Q: What are the two proteins, and how does the starting design sit?

A: The target is a DUF721 domain-containing protein from Barnesiella, possibly just one domain of it: MQRKETQSIGDILDEILQTQKLDIGLDGARARQAWQETMGEVVAQYTEQLSYEKGTLIVTLTSAILRNELFMCRSQIIQKLNDKIGRQTIQNIIFK

The binder is a nanobody that starts as: EVQLVESGGGLVQAGGSLRLSCVASGITSNIKIAAWYRQPPGNERDWVATIMRDLPMYADSVKGRFTVSRDNAKNTLYLQMNSLEPEDTATYYCWDPLREIWGQGTLVTVSS

Structure prediction before any mutation:
């Protein structure tokens, strides 16, 4: 199972695919990190759960009043989170 | 008891500017999240702007004209309003969504 002295086209393609899979797998962690860094510790304190799936960040908040306030700002929050990440990772936020 | 007190309202000509202040009293810690709302005469309160930490966000109708900021040392929230239009005439309220407190409001009248 020794790596060969030269890479085949198949080896190069496998490496590219693995790198892309790693980037996609990290999008959830990047989105959650961006939430904490952008929204601050107080909002994070009220954040019960964060999950990410296929461009959607799902945020469960312990305060209905705070949830309503953040919903007013939803599109700008998406923009700020993506700016923090450096790519268009988040397309939508669902507040619960 | 925690109170929010707005000031800085008044009569201004269209195209003019005003700076509103909201001072929080009775609080030993800084306000972390705050918002400005406005209520035009005879209408419902409309969202104007929210600031979280140092992240300001605005309603489309005021974006580019209004700037929200705060001074943590003075426990004060500001709303700088530029290029005012008659449609901006309203009572302006500051709002702390975590403590669920409204200020008493300050009237802004923009004449043409």
């Amino acid at each position: 199972m020794q790596r060969k002295e030269t890479q085949s086209i198949g080896d190069i393609l496998d490496e590219i695919l693995q790198t892309q899979k790693l980037d996609i797998g990290l999008d959830g962690a990047r989105a959650r990190q961006a939430w904490q860094e952008t929204m601050g510790e107080v909002v994070a304190q009220y954040t019960e759960q964060l999950s990410y799936e296929k461009g959607t960040l799902i945020v469960t908040l312990t305060s209905a009043i705070l949830r309503n306030e953040l919903f007013m700002c939803r599109s700008q929050i998406i923009q700020k989170l993506n700016d923090k990440i450096g790519r268009q990772t988040i397309q939508n936020i669902i507040f619960k | 008891e925690v109170q929010l007190v707005e000031s800085g309202g008044g009569l201004v000509q269209a195209g003019g500017s005003l700076r509103l202040s909201c001072v929080a009293s009775g609080i030993t810690s800084n306000i972390k999240i705050a918002a400005w709302y406005r209520q035009p005469p005879g209408n419902e309160r409309d969202w104007v702007a929210t600031i979280m930490r140092d992240l300001p966000m605005y309603a489309d109708s005021v974006k580019g004209r209004f700037t929200v900021s705060r001074d943590n040392a003075k426990n004060t929230l500001y709303l700088q309003m530029n290029s005012l239009e008659p449609e901006d005439t309203a009572t302006y309220y500051c709002w702390d969504p975590l403590r669920e407190i409204w200020g008493q409001g300050t009237l802004v009248t923009v004449s043409s």

Numbering runs sequentially along each chain. The structures and binding effects are all computed, and however plausible, none is measured.

The nanobody lies against a mostly helical surface. Its Tyr37, Thr50 and Trp95 hydrogen-bond to target Glu69, while framework Trp47 rests on target Met72 and Cys73. CDR1 meets target Val42 and Val43, CDR2 stretches from target Glu37 and Met39 across to Gln76 and Lys80, and CDR3 covers target Tyr46, Ile65 and Leu66. Each round mutates the best binder so far, called the reference, and is compared with it.

Q: What do S29A and P97V do in the first round?

A: Predicted binding is stronger, and this becomes the reference. Position 29 in CDR1 has no steady contact either way, and Val97 in CDR3 lies against target Glu69 as proline did. Binder Ile33 gains target Val42 and binder Met57 gains target Ile77, while binder Trp95 loses target Ile65 and its hydrogen bond to Glu69. Replacing a rigid proline may let the loops settle differently, but neither mutation can be credited alone.

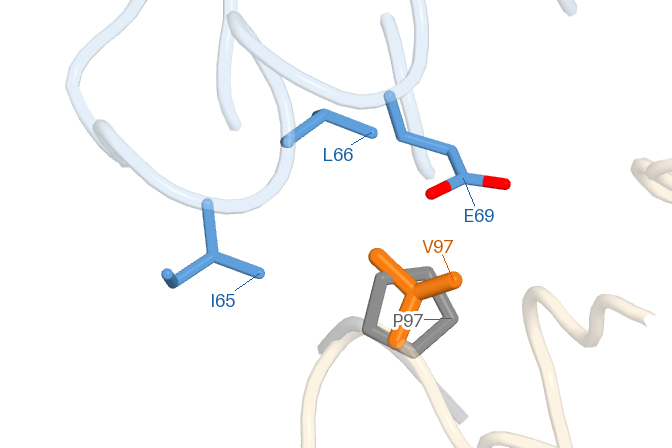
P97V beside target Ile65, Leu66 and Glu69, with the old side chain gray, the new one orange and target residues blue. Here and below, any dashes link polar atoms that lie close in one sampled model; the text goes by what most predictions agree on, which may be fewer bonds.

Q: What about E100D?

A: The modelled interaction gets much weaker. Aspartate keeps the charge at this CDR3 position and, though one carbon shorter, still touches target Ile65. Binder Ile33 loses target Val42, but binder Trp47 gains a hydrogen bond to target Glu69 and binder Trp95 regains target Ile65. These contacts do not explain so large a drop. Glu100 stays.

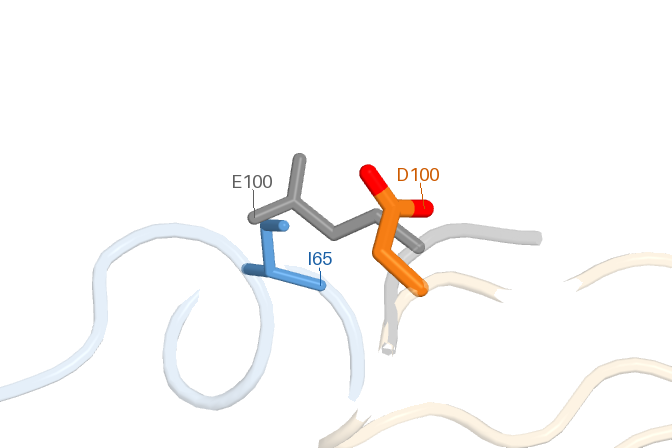
E100D beside target Ile65.

Q: How do I33V and A35R fare together?

A: Predicted binding is reduced, so neither is kept. In CDR1, the shorter Val33 holds target Leu66 but loses Val42. Where Ala35 only grazed target Glu69, arginine forms a salt bridge with it and reaches target Met72. Binder Leu55 gains target Met39, but binder Tyr37 loses its hydrogen bond to Glu69. The salt bridge may simply displace an existing partner, and the smaller valine may also cost something.

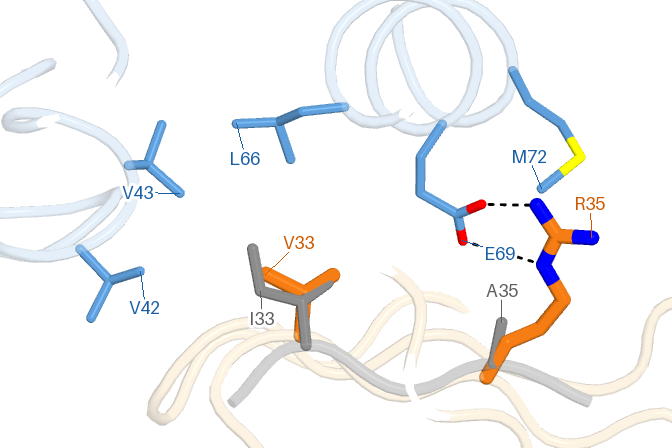
I33V and A35R with target Val42, Val43, Leu66, Glu69 and Met72.

Q: And K32S with I33S?

A: The design is far less likely to bind, by the model, and is dropped. Lys32 lay against target Val42, and Ile33 against target Val42 and Leu66. With two small polar serines, no reliable pose emerges. CDR1 probably needs some nonpolar surface to cover this greasy patch.

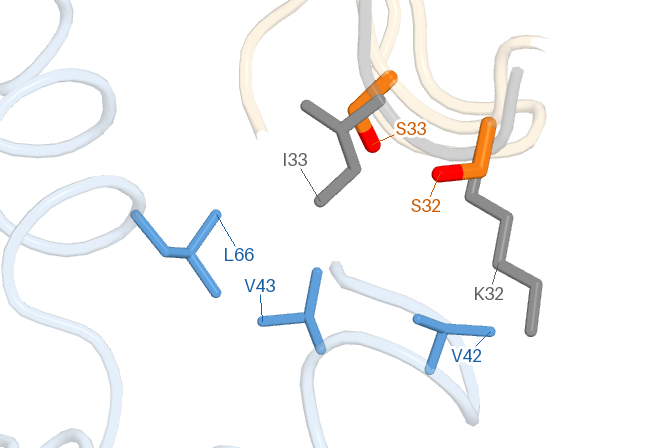
K32S and I33S with target Val42, Val43 and Leu66.

Q: What comes of L55P and Y58F?

A: Predicted binding is essentially unchanged, and the reference stands. In CDR2, Pro55 rests on target Lys80 as leucine did. Position 58 hydrogen-bonds to target Gln76 through its backbone, so that bond survives removal of the tyrosine hydroxyl. Binder Met57 adds target Lys80 and binder Trp95 adds target Ile65, to no evident benefit.

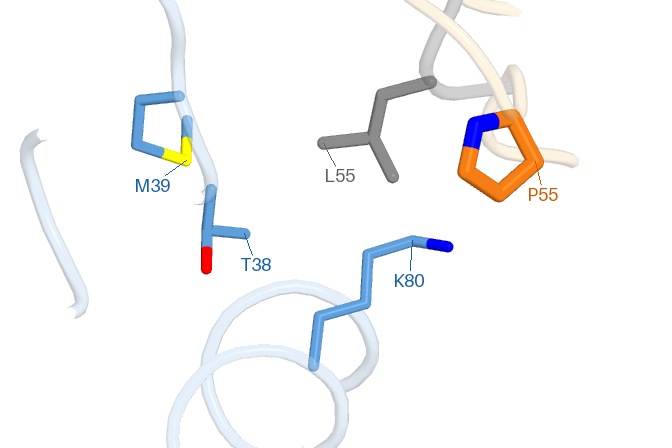
L55P with target Thr38, Met39 and Lys80.

Q: What happens with I33L and E100F?

A: The modelled interaction gets weaker, so both are set aside. The nanobody adopts a different pose. Leu33 only brushes target Val43 and Leu66, while Phe100 leaves target Ile65 for Thr38, Met39, Ile77 and Lys80. Swapping a charge for an aromatic ring may favor this other patch, at the expense of the original fit.

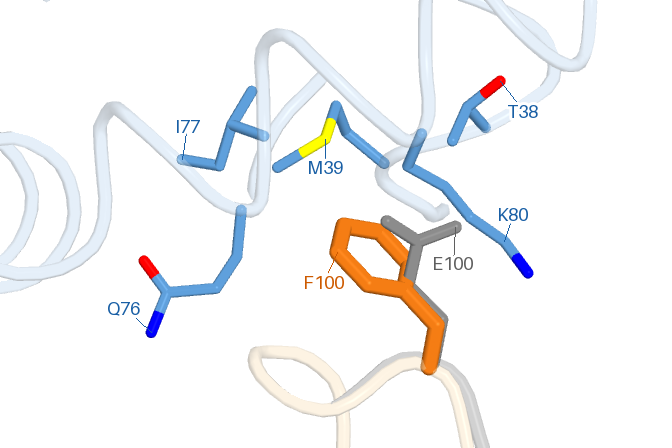
E100F with target Thr38, Met39, Gln76, Ile77 and Lys80, the old binder laid onto the new pose.

Q: What does M57F do?

A: Predicted binding is improved, making this the new reference. Methionine at this CDR2 position lay across target Cys73, Gln76 and Ile77. Phenylalanine keeps those and extends to Lys80, although binder Met52 loses target Met39. A broad, rigid ring probably suits this helix face, where even glutamine and lysine offer nonpolar stems to lean on.

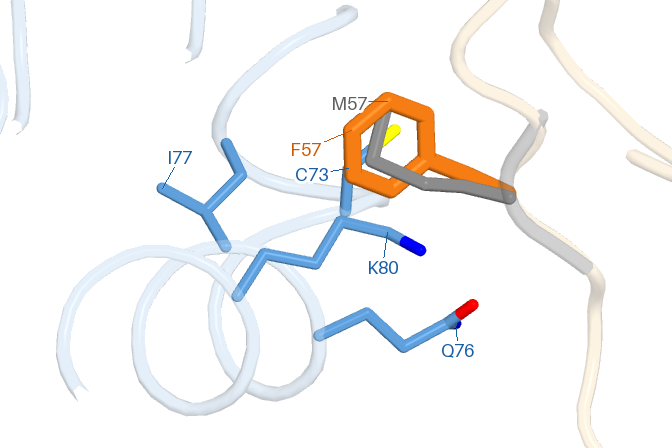
M57F with target Cys73, Gln76, Ile77 and Lys80.

Q: How about M52V with E100D?

A: Predicted binding is much weaker, and the pair is discarded. In a different pose, position 52 in CDR2 trades target Leu70 for Leu66, and Asp100 abandons target Ile65 for a salt bridge with Lys80. E100D was already costly alone, so it is the likelier cause, and this round says little about valine.

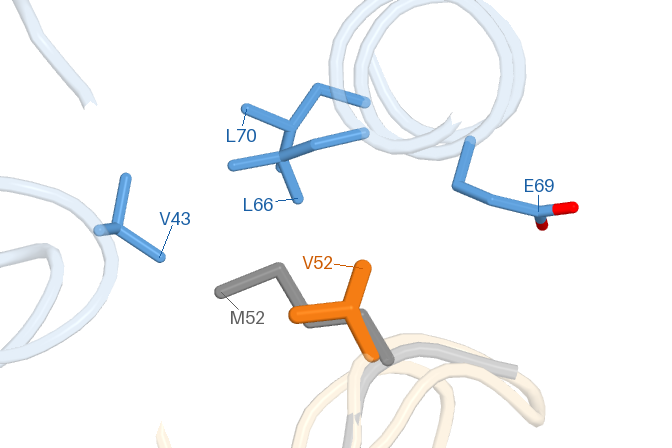
M52V with target Val43, Leu66, Glu69 and Leu70, the old binder laid onto the new pose.

Q: And M52V with K32D?

A: The modelled interaction gets stronger, and both mutations enter the reference. Val52 sits on target Met39 where methionine touched Leu70, and Asp32 meets target Val42 as lysine did. Binder Ile33 shifts from target Val42 to Leu66, which binder Leu98 also gains. A compact valine may let the neighbors seat better. The charge reversal creates no salt bridge, and the two effects cannot be separated.

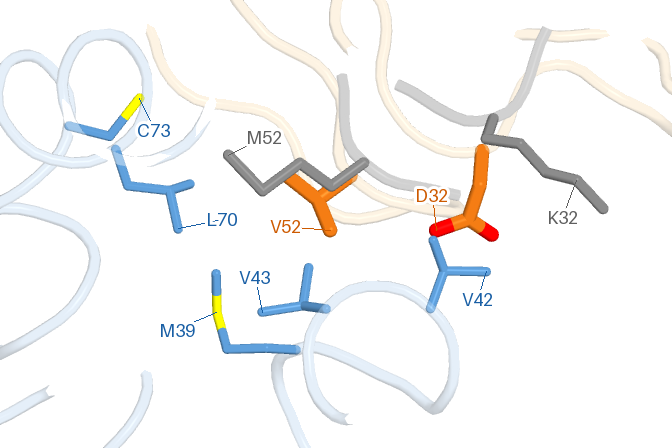
K32D and M52V with target Met39, Val42, Val43, Leu70 and Cys73.

Q: What is the effect of T50Y and L98Y?

A: By the model, binding becomes far less likely, so the reference holds. Thr50 in CDR2 hydrogen-bonded to target Glu69 and fitted against Cys73, while Leu98 in CDR3 lay on target Tyr46 and Leu66. With tyrosines at both, the nanobody has no dependable placement. Either ring could be too bulky for its site.

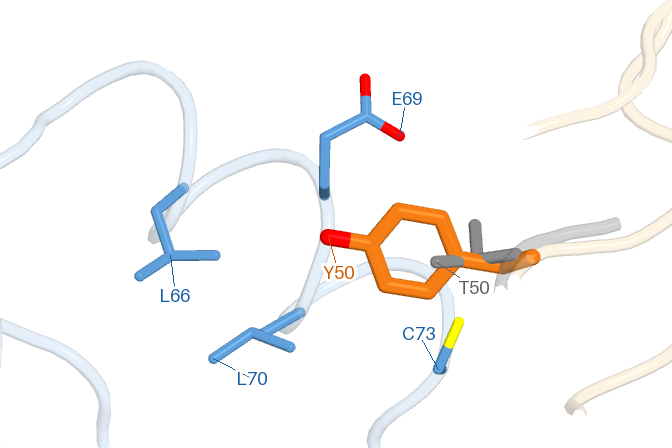
T50Y with target Leu66, Glu69, Leu70 and Cys73.

Q: What about F57L and R99N?

A: Predicted binding is sharply reduced, and neither carries forward. Leu57 keeps target Cys73, Gln76 and Ile77 but falls short of Lys80. Binder Tyr37 also loses its packing against target Glu69, and binder Thr50 against target Cys73. This fits a preference for a ring at 57, though CDR3 position 99, which has no steady contact before or after, could matter indirectly.

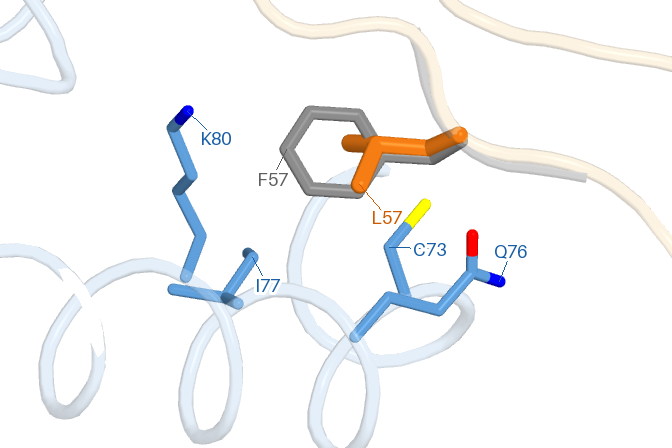
F57L with target Cys73, Gln76, Ile77 and Lys80.

Q: What does L98Y do by itself?

A: The modelled interaction gets far weaker, so Leu98 remains. Tyrosine keeps target Tyr46 but exchanges Leu66 for Val42. Binder Val97 picks up target Leu66 and binder Ile33 picks up target Val42, without making up the loss. Leucine's branched shape probably fits between Tyr46 and Leu66 better than a long ring. This mutation could account for much of the earlier drop with T50Y.

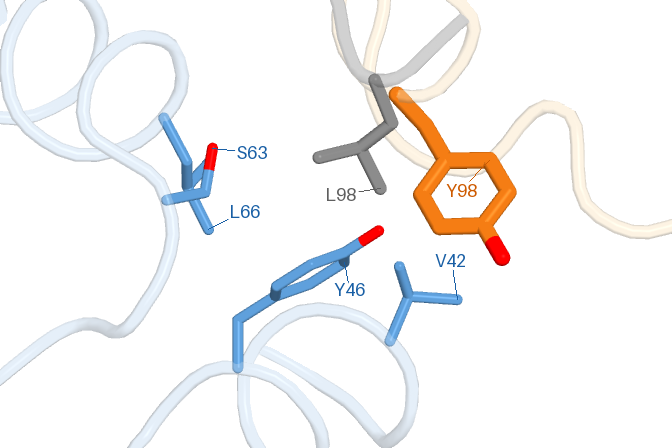
L98Y with target Val42, Tyr46, Ser63 and Leu66.

Q: And T50G?

A: Predicted binding is weaker, and Thr50 is retained. Glycine has no side chain, so the hydrogen bond to target Glu69 disappears, along with the packing on Glu69 and Cys73. Binder Val97 gains target Ile65 and Leu66, apparently not enough to compensate. Threonine seems useful for offering both a hydroxyl and a methyl group in little space.

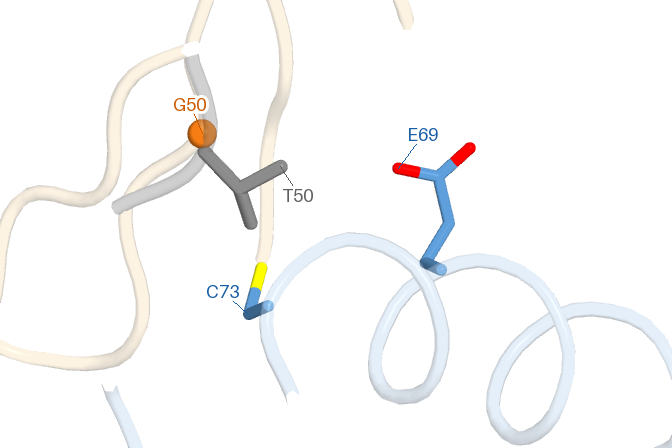
T50G with target Glu69 and Cys73.

Q: How does V52W fare?

A: Predicted binding is greatly reduced, so valine stays. Where valine touched only target Met39, tryptophan hydrogen-bonds to that residue's backbone and also spreads over target Val43, Leu66 and Leu70. However, binder Ile33 loses target Leu66 and binder Thr50 loses target Cys73. The large ring seems to win its contacts by crowding out its neighbors.

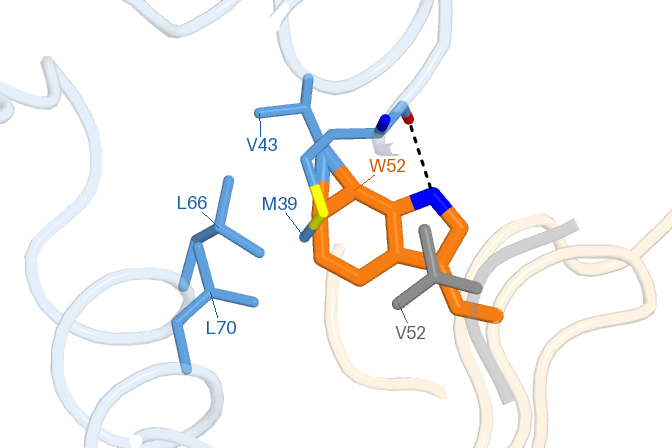
V52W with target Met39, Val43, Leu66 and Leu70.

Q: What happens with F57R?

A: The design is much less likely to bind, by the model, and Phe57 is kept. Arginine leaves target Gln76, Ile77 and Lys80 to form a salt bridge with Glu69 and lie on Met72 and Cys73. The pose shifts, with binder Asp54 pairing with target Lys80 and binder Leu55 moving onto target Gln76 and Ile77. Binder Tyr37 loses target Glu69, and binder Trp47 loses target Met72. The new charge pairs appear a poor trade for the ring and these framework contacts.

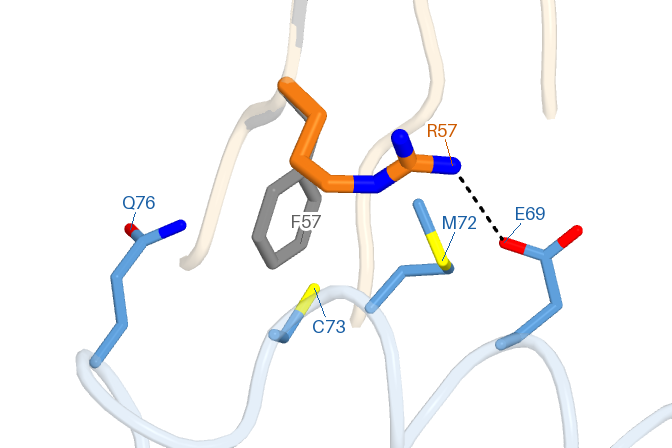
F57R with target Glu69, Met72, Cys73 and Gln76, the old binder laid onto the new pose.

Q: What about A35K with Y58W?

A: The modelled interaction gets much weaker, and both are rejected. Lys35 makes a salt bridge with target Glu69, which alanine hardly reached. Trp58 preserves the backbone bond to target Gln76, and binder Pro56 adds one to target Lys80. Again, though, binder Tyr37 loses Glu69 and binder Trp47 loses target Met72. The echo of A35R and F57R suggests that a positive side chain here displaces Tyr37, although Trp58 may share the blame.

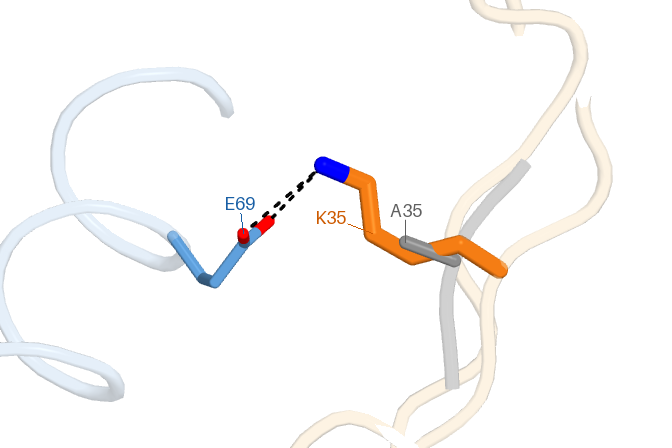
A35K beside target Glu69.

Q: How do V52I and F57Y compare?

A: Predicted binding is about the same, leaving the reference in place. Ile52 makes only glancing contact with target Met39, Val43 and Leu70, where valine sat against Met39. Tyr57 covers the same target residues as phenylalanine, and binder Pro56 gains a backbone hydrogen bond to target Lys80. Both conservative swaps seem tolerated, unless their effects cancel.

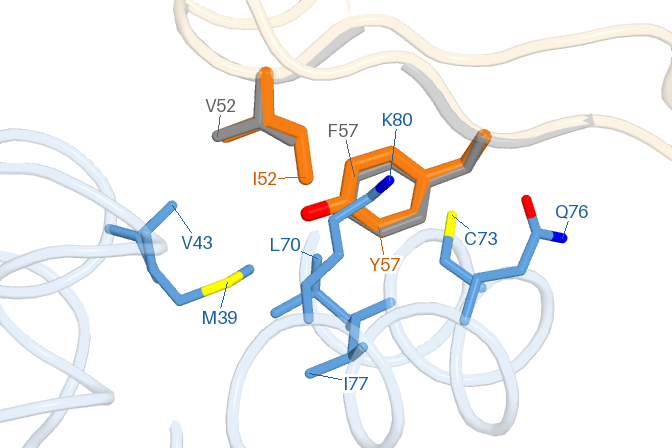
V52I and F57Y with target Met39, Val43, Leu70, Cys73, Gln76, Ile77 and Lys80.

Q: And P56Y?

A: The modelled interaction holds roughly steady, and Pro56 stays. Proline and tyrosine alike only skim target Gln76 and Lys80. This CDR2 side chain probably points away from the interface, where extra bulk matters little.

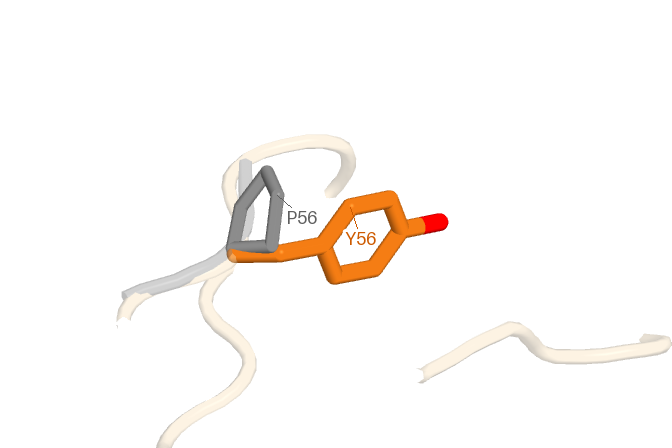
P56Y, with no target residue close enough to be drawn.

Q: What do A35P and F57Y do together?

A: Predicted binding is weaker, so neither is adopted. Tyr57 again keeps the ring's contacts, and Pro35 presses on target Glu69 more than alanine did. Binder Pro56 gains its backbone bond to target Lys80 and binder Val97 gains target Ile65, but binder Thr50 loses both its hydrogen bond and its packing with Glu69. Since Tyr57 seemed tolerated earlier, proline is the likelier cause, perhaps by distorting the strand that faces Glu69.

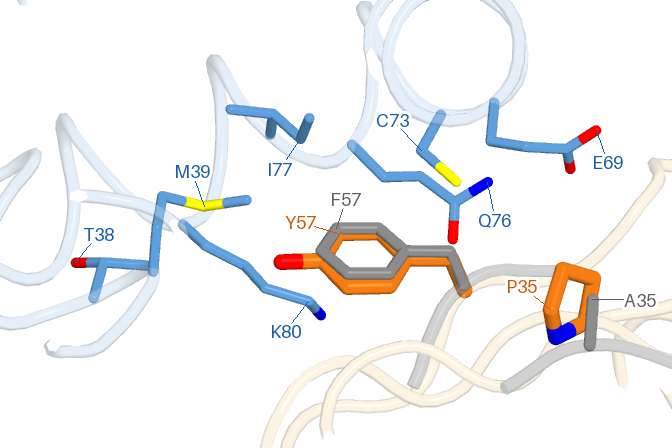
A35P and F57Y with target Thr38, Met39, Glu69, Cys73, Gln76, Ile77 and Lys80.

Q: Which design is best overall?

A: It is the reference carrying S29A, K32D, M52V, M57F and P97V. Its predicted binding is far stronger than the starting design's, and its interface is modelled with confidence. Its sequence is: EVQLVESGGGLVQAGGSLRLSCVASGITANIDIAAWYRQPPGNERDWVATIVRDLPFYADSVKGRFTVSRDNAKNTLYLQMNSLEPEDTATYYCWDVLREIWGQGTLVTVSS

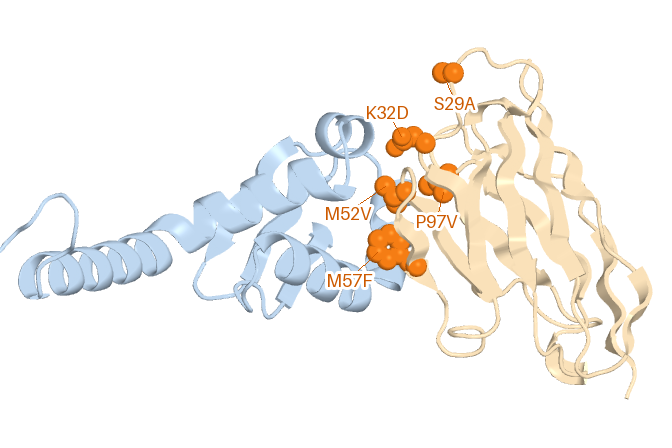
The final complex, with the target pale blue, the binder pale orange and side chains that differ from the start as orange spheres.

Q: What does this target want from a binder?

A: The predictions favor neutral hydrogen-bond donors for target Glu69, supplied by binder Tyr37 and Thr50, with a small Ala35 nearby and nonpolar packing all around. On the binder, that means an aromatic ring at 57 along the target helix from Cys73 to Lys80, Trp47 over target Met72 and Cys73, and a compact branched residue at 52 by target Met39. They also favor binder Ile33 on target Val43 and Leu66, binder Leu98 between target Tyr46 and Leu66, and glutamate over aspartate at binder position 100, beside target Ile65. Binder positions 55 and 56 look more forgiving, and 58 contributes through its backbone.

The predictions argue against large rings at binder positions 52 and 98, stripping the side chain from 50, and shrinking 32 and 33 together to serines. They also disfavor positive side chains aimed at target Glu69, since each such salt bridge comes with the loss of the hydrogen bond from binder Tyr37. On this surface, a new contact is worth little if it dislodges those already in place.